Q: How can a binder grip a surface where greasy side chains such as Ile76, Phe145 and Phe147 lie among arginines and histidines? That is the problem at this site on an NlpC/P60 domain-containing protein from Pseudomonadota.

A: It must cover the nonpolar parts while giving the polar groups suitable partners. All structures and binding outcomes discussed here are computed, not measured.

Q: The target sequence is MSGADRIVAAARGWIGTPYRHQASHPGAGCDCLGLVRGVWREIAGAEPEVAPAYSRDWAEPQGQEALWEAARRHLIARHFHAALRPGEILLFRMREGAVAKHLGILSVAGSAPRFIHAYSGHGVIESQLTRPWSRRIVARFAFPFAFPTTDEEIS

The starting nanobody is QVQLQESGGGLVQAGGSLRLSCAASGRDGDIVAFAWFRQTPGKEREFVAAIMLQYDTTLYADSVKGRLTISRGNAKNTVSLQMNVLKPDDTAVYYCAAFSLDDDDIEQYWGQGTQVTVSS

Structure prediction before any mutation:
């Protein structure tokens, strides 16, 4: 099983988890960062000790990109136009002028891409990455542990 | 293409220390992160520690926190793993990994591994 497959499988195990601000408990509650943190723990056995605080769904004061900066510090940034890869982390800006604060994990690439995210009012769901969603992507990342590989990939 | 060479492994008594090093060579994109993994026979590789090079942000597995320290090496394109208060459970082959970001995507490279054996 590839590192991407492990990430997607872990994220799918969270589907149905209710939305709860700043939570990260499978089946009990999480927000979008909480989902990413949970997948991190399941795959690496650890998560970063930094948990960025952010305000509710309405606009962040001062325009500070706290989540984007945290992602740059703890994840590997991808080139914006690279091909979609399952297991990557997508950062969304949901409204022009707002702080980017929504995250998802790509689950299916190709002609009908899909992603898993904790969405307010819905909990953890797998959504189609439609044009309205894809237009809101502002950054893309990979987990730094994402690719524990089999011995056959060390050559 | 990047090549990685680990060094510093060996036999040490419980409670002892070792310092592992990993040197990257080759002509590829920018290396953006290093990581250490370890493996015992019959198990999958286990994450140990990572360092993201832009900000020197570190991440450790819970089993090694406070005992192992990943840091940039003194030479360019090197990383070190200082291993203190070693336990028999730390016995494994330790692999260095490097992540480079080129024009197209992230590339991952592995070293050949260095054996660490901790006797009781």
């Amino acid at each position: 099983m590839s590192g991407a497959d492990r990430i997607v499988a872990a994220a799918r195990g969270w589907i149905g988890t209710p939305y709860r601000h700043q939570a990260s408990h499978p089946g009990a509650g999480c927000d979008c960062l909480g989902l990413v943190r949970g997948v991190w723990r399941e795959i690496a056995g650890a998560e970063p000790e930094v948990a960025p605080a952010y305000s509710r769904d309405w606009a962040e004061p001062q325009g500070q990109e706290a989540l984007w900066e945290a992602a740059r510090r703890h994840l590997i940034a991808r080139h914006f136009h690279a091909a979609l890869r399952p297991g990557e982390i997508l950062l969304f800006r949901m409204r022009e002028g707002a702080v980017a604060k929504h995250l998802g994990i790509l689950s299916v690439a190709g002609s009908a891409p899909r992603f898993i995210h904790a969405y307010s009012g819905h909990g953890v769901i797998e959504s189609q990455l439609t044009r309205p969603w894809s237009r809101r992507i502002v950054a893309r990342f990979a987990f730094p542990f994402a690719f524990p590989t089999t011995d056959e990939e060390i050559s | 293409q990047v090549q990685l060479q680990e060094s510093g492994g060996g036999l040490v008594q419980a409670g002892g220390s070792l310092r592992l090093s990993c040197a990257a060579s080759g002509r590829d994109g920018d290396i953006v992160a290093f990581a250490w993994f370890r493996q015992t026979p019959g198990k999958e590789r286990e994450f140990v520690a990572a360092i993201m090079l832009q900000y020197d942000t570190t991440l450790y597995a819970d089993s090694v926190k406070g005992r192992l320290t990943i840091s940039r090496g003194n030479a360019k394109n090197t990383v070190s793993l200082q291993m203190n208060v070693l336990k028999p459970d730390d016995t494994a082959v330790y692999y260095c990994a490097a992540f480079s970001l080129d024009d197209d995507d992230i590339e991952q490279y592995w070293g050949q591994g260095t054996q660490v054996t901790v006797s009781s």

Numbering runs sequentially along each chain, with no antibody scheme. Each trial modifies the parent, the best design so far. In the binder's CDR2, Thr57 touches target Arg73 and His74 and hydrogen-bonds to the Arg73 backbone. What does Thr57Asp do?

A: It ranks about level with the parent. Aspartate still touches Arg73 but bonds to His74 instead, perhaps an even exchange. Threonine stays.

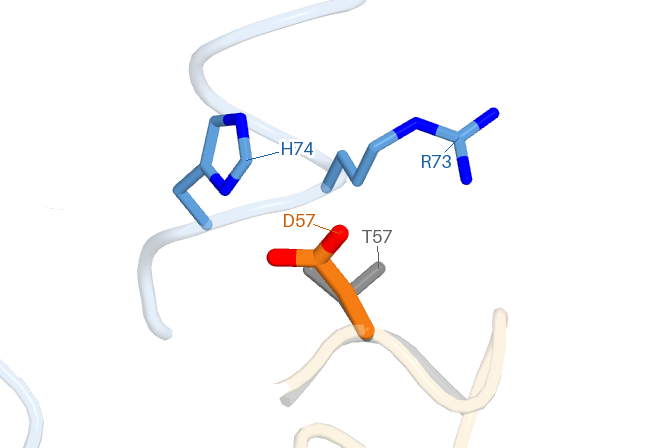
Thr57Asp beside target Arg73 and His74, with the old side chain gray, the new one orange and target residues blue. Throughout, dashed lines are the polar contacts of just the one model drawn; the text goes by what most predictions agree on, which may be fewer bonds.

Q: Nearby, binder Tyr55 rests against target Arg73. What about Tyr55Ile?

A: The design ranks far lower. No reliable pose emerges, so contacts cannot explain the drop.

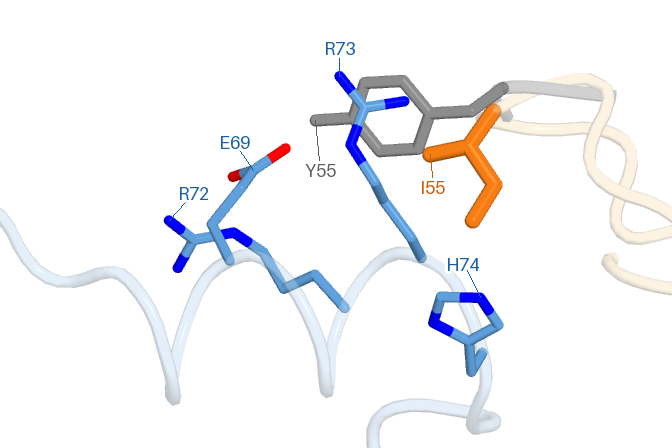
Tyr55Ile laid onto the parent's pose, near target Arg72, Arg73 and His74.

Q: Also in CDR2, Met52 touches target His74 and Pro144, while Gln54 has no stable contact. How does Met52Leu/Gln54Glu fare?

A: This pair ranks higher and becomes the parent. Leu52 keeps both contacts and adds target Leu75, while Glu54 finds no steady partner. Leucine may fit more snugly, or glutamate may suit the positive surroundings, but neither replacement is tested alone.

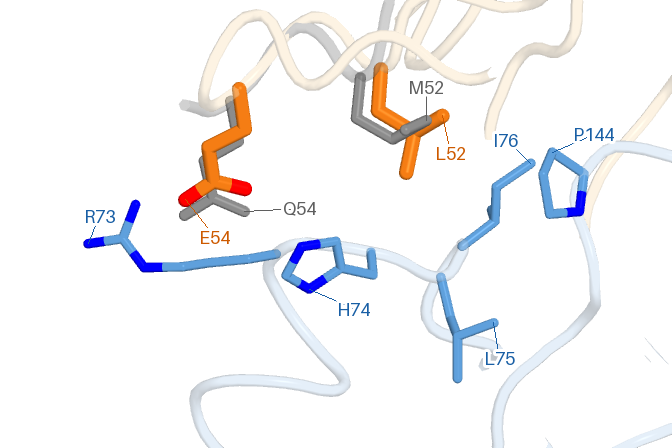
Met52Leu/Gln54Glu with target His74, Leu75 and Pro144.

Q: And Tyr55Lys, replacing the ring that lies on target Arg73?

A: It ranks far below the parent. Lysine makes no lasting contact, and binder Thr57 loses target His74. A positive charge is probably unwelcome beside the target's arginines.

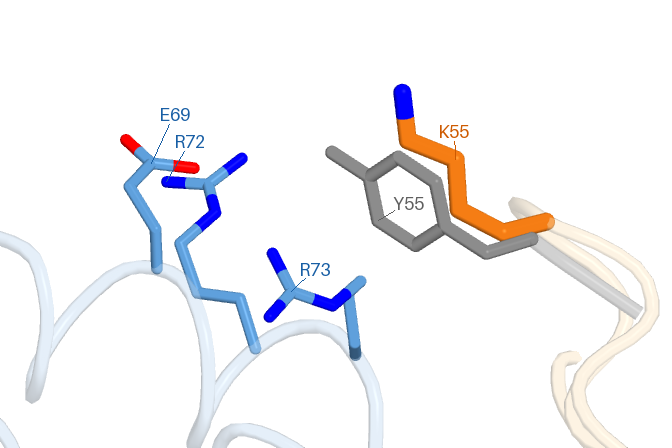
Tyr55Lys near target Glu69, Arg72 and Arg73.

Q: In CDR3, Gln108 contacts target Phe147 and Pro148. What follows from Gln108Met?

A: A lower rank. Methionine keeps Phe147 but loses Pro148, and contacts gained elsewhere evidently do not compensate. A polar tip may suit this spot better.

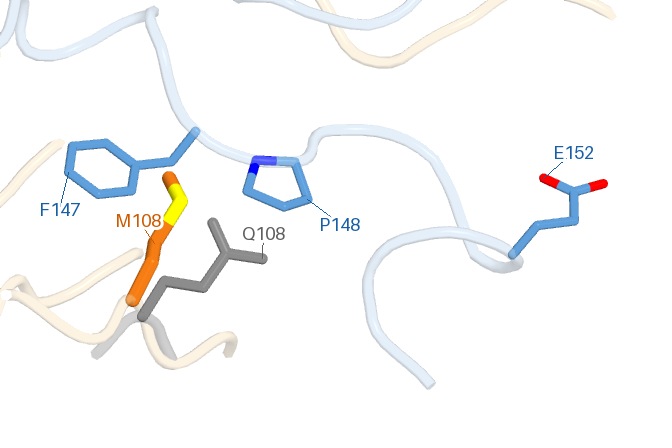
Gln108Met beside target Phe147 and Pro148.

Q: Leu101, in the same loop, leans on target His79. What about Leu101Ile?

A: That ranks lower. Isoleucine still touches His79, so the local contacts explain little, though a distant salt bridge from binder Glu44 to target Arg6 disappears.

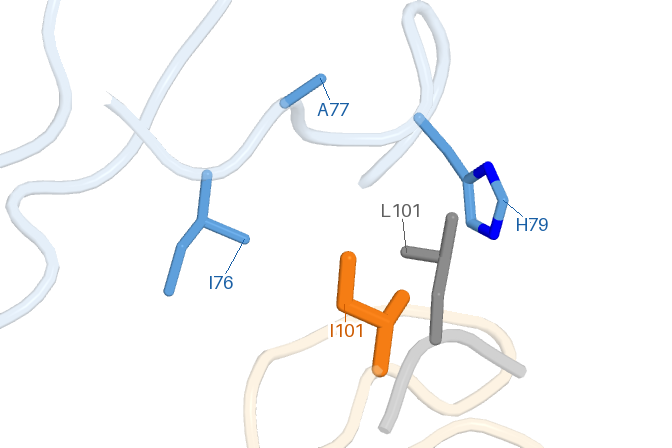
Leu101Ile near target Ile76, Ala77 and His79.

Q: Binder Leu59 sits against target Trp40, Pro48 and Pro144. How does Leu59Tyr compare?

A: The parent ranks higher, so leucine stays. Tyrosine keeps those partners and adds hydrogen bonds to target His74, but binder Thr57 loses its own contact there. The larger ring may crowd its neighbour; added bonds need not bring a net gain.

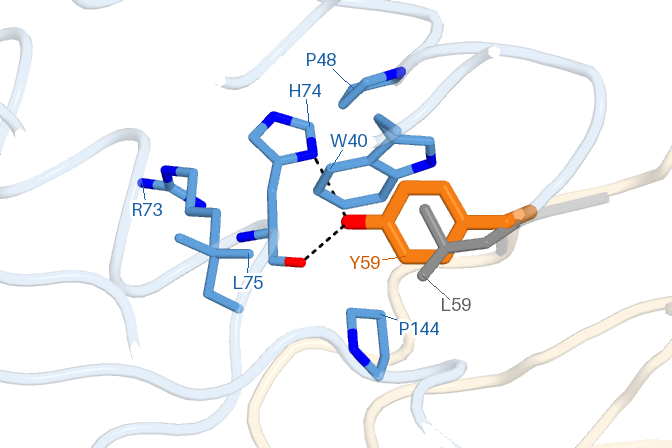
Leu59Tyr among target Trp40, Pro48, His74 and Pro144.

Q: Ile106 in CDR3 touches target Ile76 and Phe147. What does Ile106Leu do?

A: The ranking is essentially unchanged, and isoleucine stays. Leucine touches only Ile76, but binder Ala97 and Trp110 pick up Phe147, which may make up the difference.

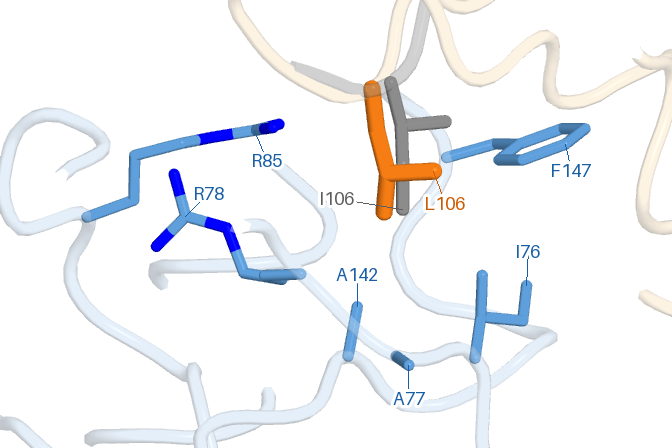
Ile106Leu with target Ile76, Arg78 and Phe147.

Q: Back at the leucine against target His79, what about Leu101Asp?

A: It ranks higher and is carried forward. Aspartate keeps the contact and adds a hydrogen bond to His79. The histidine probably prefers a polar partner to either hydrocarbon side chain.

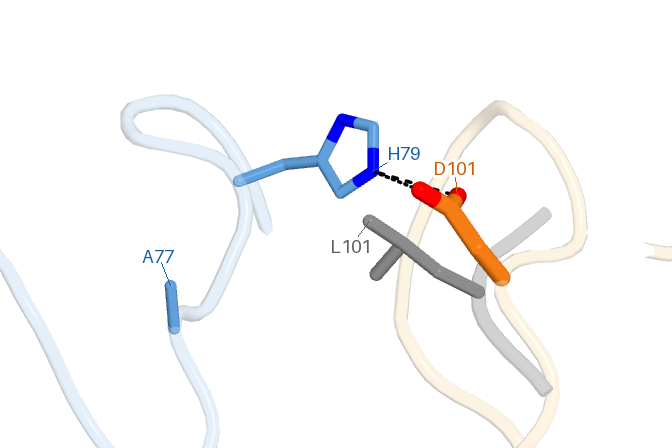
Leu101Asp beside target Ala77 and His79.

Q: Binder Asp104 only grazes target His79 and Ala82. How does Asp104Asn fare?

A: It ranks much the same and is not kept. Asparagine is just as peripheral, suggesting that this charge contributes little.

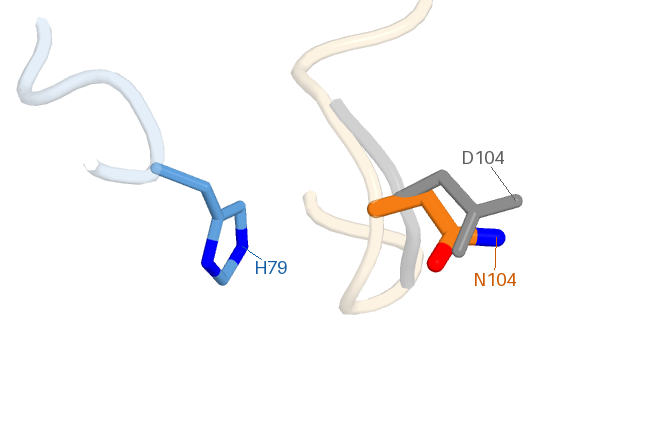
Asp104Asn near target His79.

Q: Tyr55 still packs against target Arg73. What happens with Tyr55Asn?

A: The two rank about equally, and tyrosine remains. Asparagine hydrogen-bonds to the Arg73 backbone, which may substitute for the ring's packing. Unlike isoleucine or lysine, it appears to offer another workable hold.

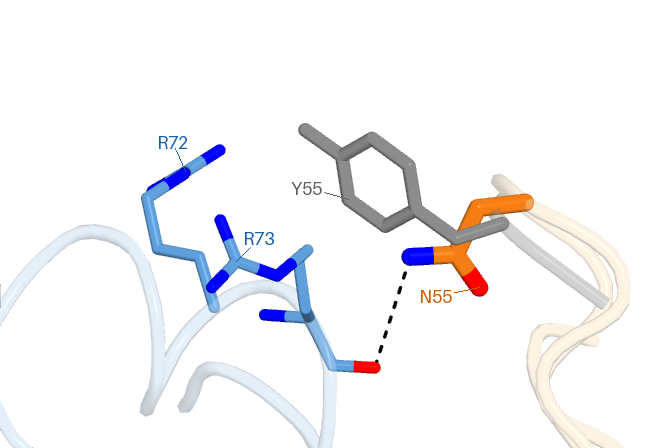
Tyr55Asn beside target Arg72 and Arg73.

Q: Binder Asp105 forms salt bridges with target Arg78 and Arg85 and touches Ala82. What if it changes along with the tyrosine on Arg73, in Tyr55Lys/Asp105Thr?

A: The design ranks far lower. The pose shifts, Lys55 only brushes target Arg72, and Thr105 has a hydrogen bond to Arg85 in place of the salt bridges. Losing them plausibly hurts, but lysine alone already causes a large drop, so threonine's share is unknown.

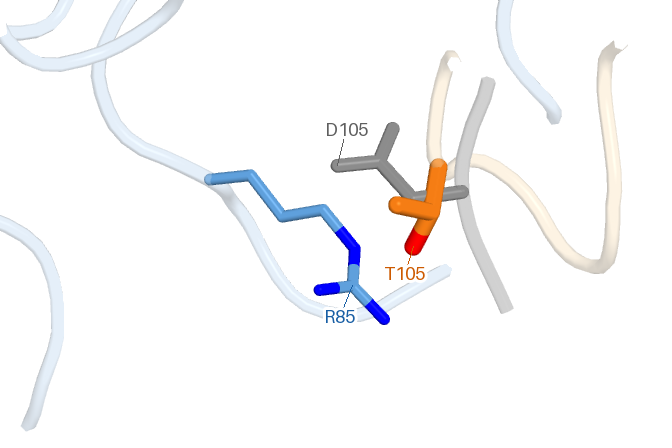
Asp105Thr near target Arg85, with the old binder laid onto the new pose.

Q: In the current parent, Ile106 touches target Ile76 and bonds through its backbone to Arg85. What about Ile106Met?

A: It ranks well below the parent, a large drop. Methionine retains Ile76, but the backbone bond is gone, as is the bridge from binder Glu44 to target Arg6. Since leucine is tolerated, a compact, branched side chain may matter here.

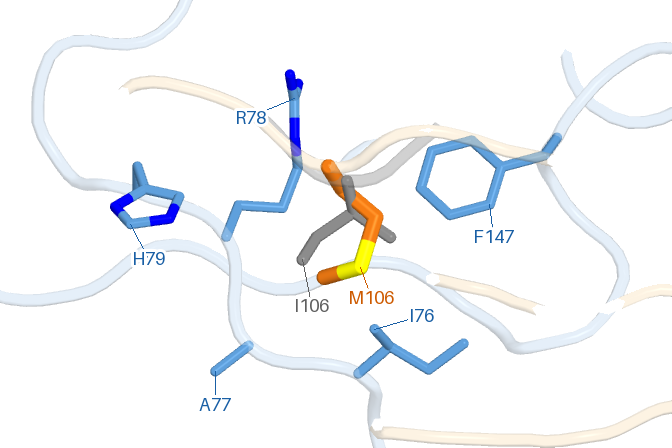
Ile106Met with target Ile76, Arg78 and Phe147.

Q: What does Asp105Gly do, replacing only the partner of target Arg78, Arg85 and Ala82?

A: The rank falls sharply. Glycine hardly reaches Arg78 or Ala82, both salt bridges vanish, and binder Asp103 loses its backbone bond to target His79. The carboxylate probably anchors this loop, though glycine's flexibility could add to the loss.

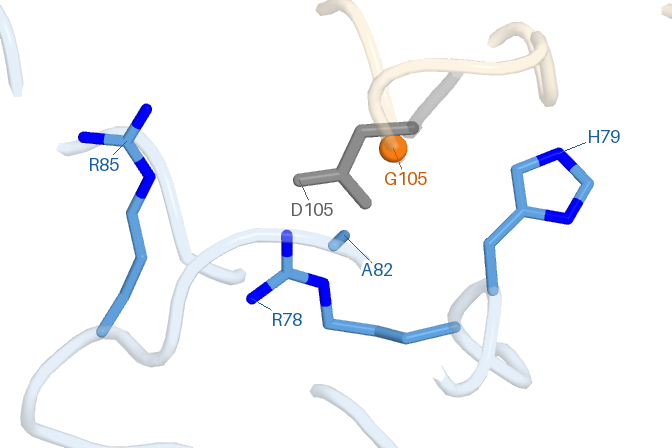
Asp105Gly among target Arg78, His79, Ala82 and Arg85.

Q: Glu107, also in CDR3, forms a salt bridge with target Arg85. How does Glu107Pro compare?

A: It ranks far lower, with no dependable pose to inspect. Proline removes the charge and constrains the backbone, and either could be responsible.

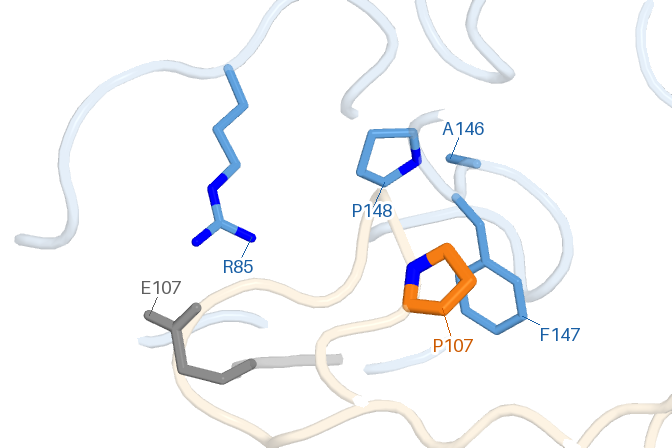
Glu107Pro laid onto the parent's pose, near target Arg85, Phe147 and Pro148.

Q: Binder Asp101 touches and hydrogen-bonds to target His79. What about Asp101Gly?

A: The parent ranks far higher. Glycine bonds to His79 through its backbone, but the side-chain contact is lost. Together with leucine and isoleucine, this suggests that the position benefits from both packing and a polar side chain.

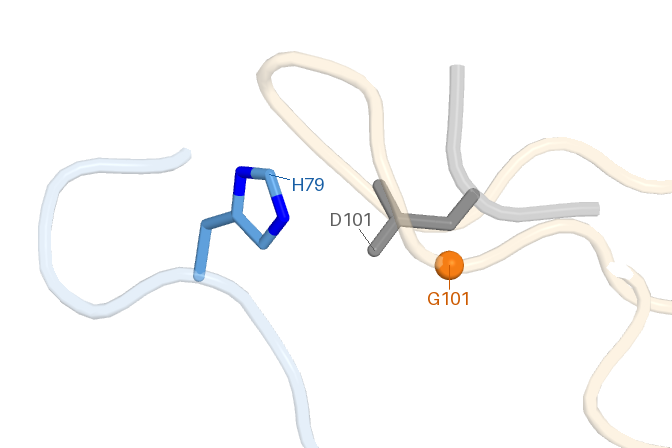
Asp101Gly beside target His79.

Q: Phe99 in CDR3 lies against target Ile76 and Phe147. What does Phe99Tyr do?

A: It ranks higher, making it the new parent. Tyrosine keeps both contacts, touches target Pro144 and hydrogen-bonds to its backbone. The hydroxyl likely satisfies a carbonyl while the ring goes on covering the nonpolar patch.

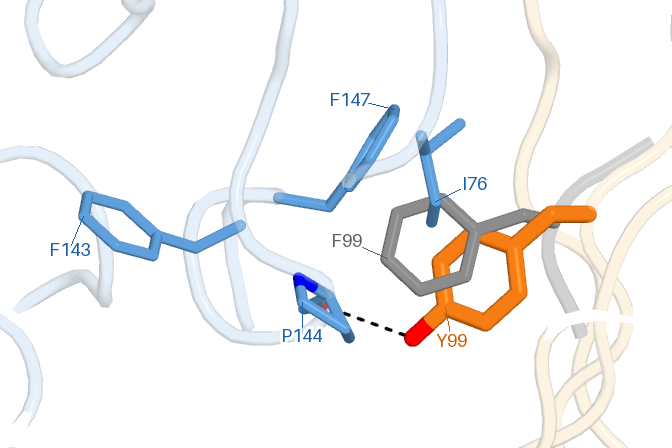
Phe99Tyr among target Ile76, Pro144 and Phe147.

Q: Binder Asp102 bonds to target His79 through its backbone. What follows from Asp102Gly?

A: No appreciable change in rank, so aspartate stays. Glycine scarcely meets His79, but the backbone of binder Asp104 bonds to it instead, possibly compensating.

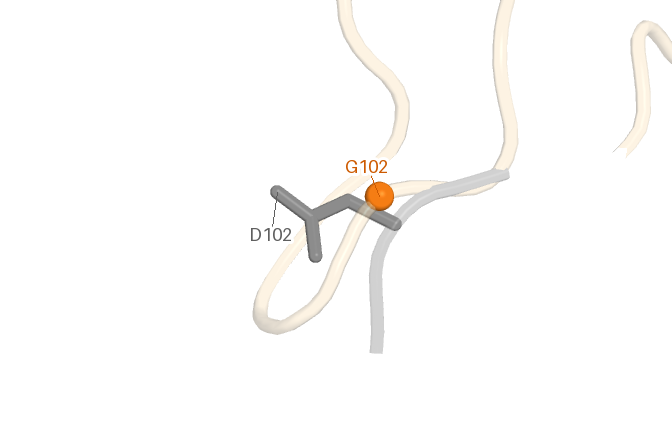
Asp102Gly, with no target residue close enough to be drawn.

Q: Which design is best overall?

A: The one carrying Met52Leu/Gln54Glu/Phe99Tyr/Leu101Asp. It ranks far higher than the start, with a confidently predicted interface.

Its sequence is QVQLQESGGGLVQAGGSLRLSCAASGRDGDIVAFAWFRQTPGKEREFVAAILLEYDTTLYADSVKGRLTISRGNAKNTVSLQMNVLKPDDTAVYYCAAYSDDDDDIEQYWGQGTQVTVSS

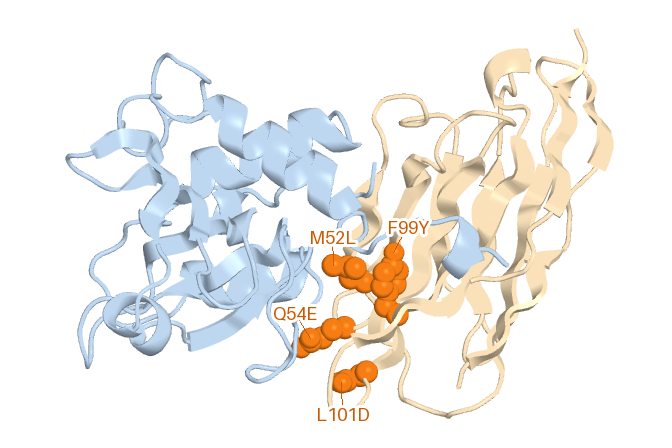
The final complex, with the target pale blue, the binder pale orange and side chains that differ from the start as orange spheres.

Q: What does this target want from a binder?

A: The predictions favor a nonpolar centre with well-placed polar partners. On the binder, that means tyrosine at 99 to cover target Ile76 and Phe147 and reach the Pro144 backbone, isoleucine or leucine at 106 against Ile76, and leucine at 59 against Trp40 and the prolines. Leu52 and Glu54 are favored as a pair. Binder Ala33 and Phe47 also pack on target Ile76 and Phe145, respectively, but are never varied.

Around that centre, the predictions favor binder Asp105 between target Arg78 and Arg85, Asp101 on His79, and tyrosine or asparagine at 55 beside Arg73, with Glu107 and Gln108 retained. Binder positions 57, 102 and 104 tolerate the replacements tried. The predictions argue against lysine or isoleucine at 55, tyrosine at 59, isoleucine at 101, glycine at 101 or 105, methionine at 106 or 108, and proline at 107.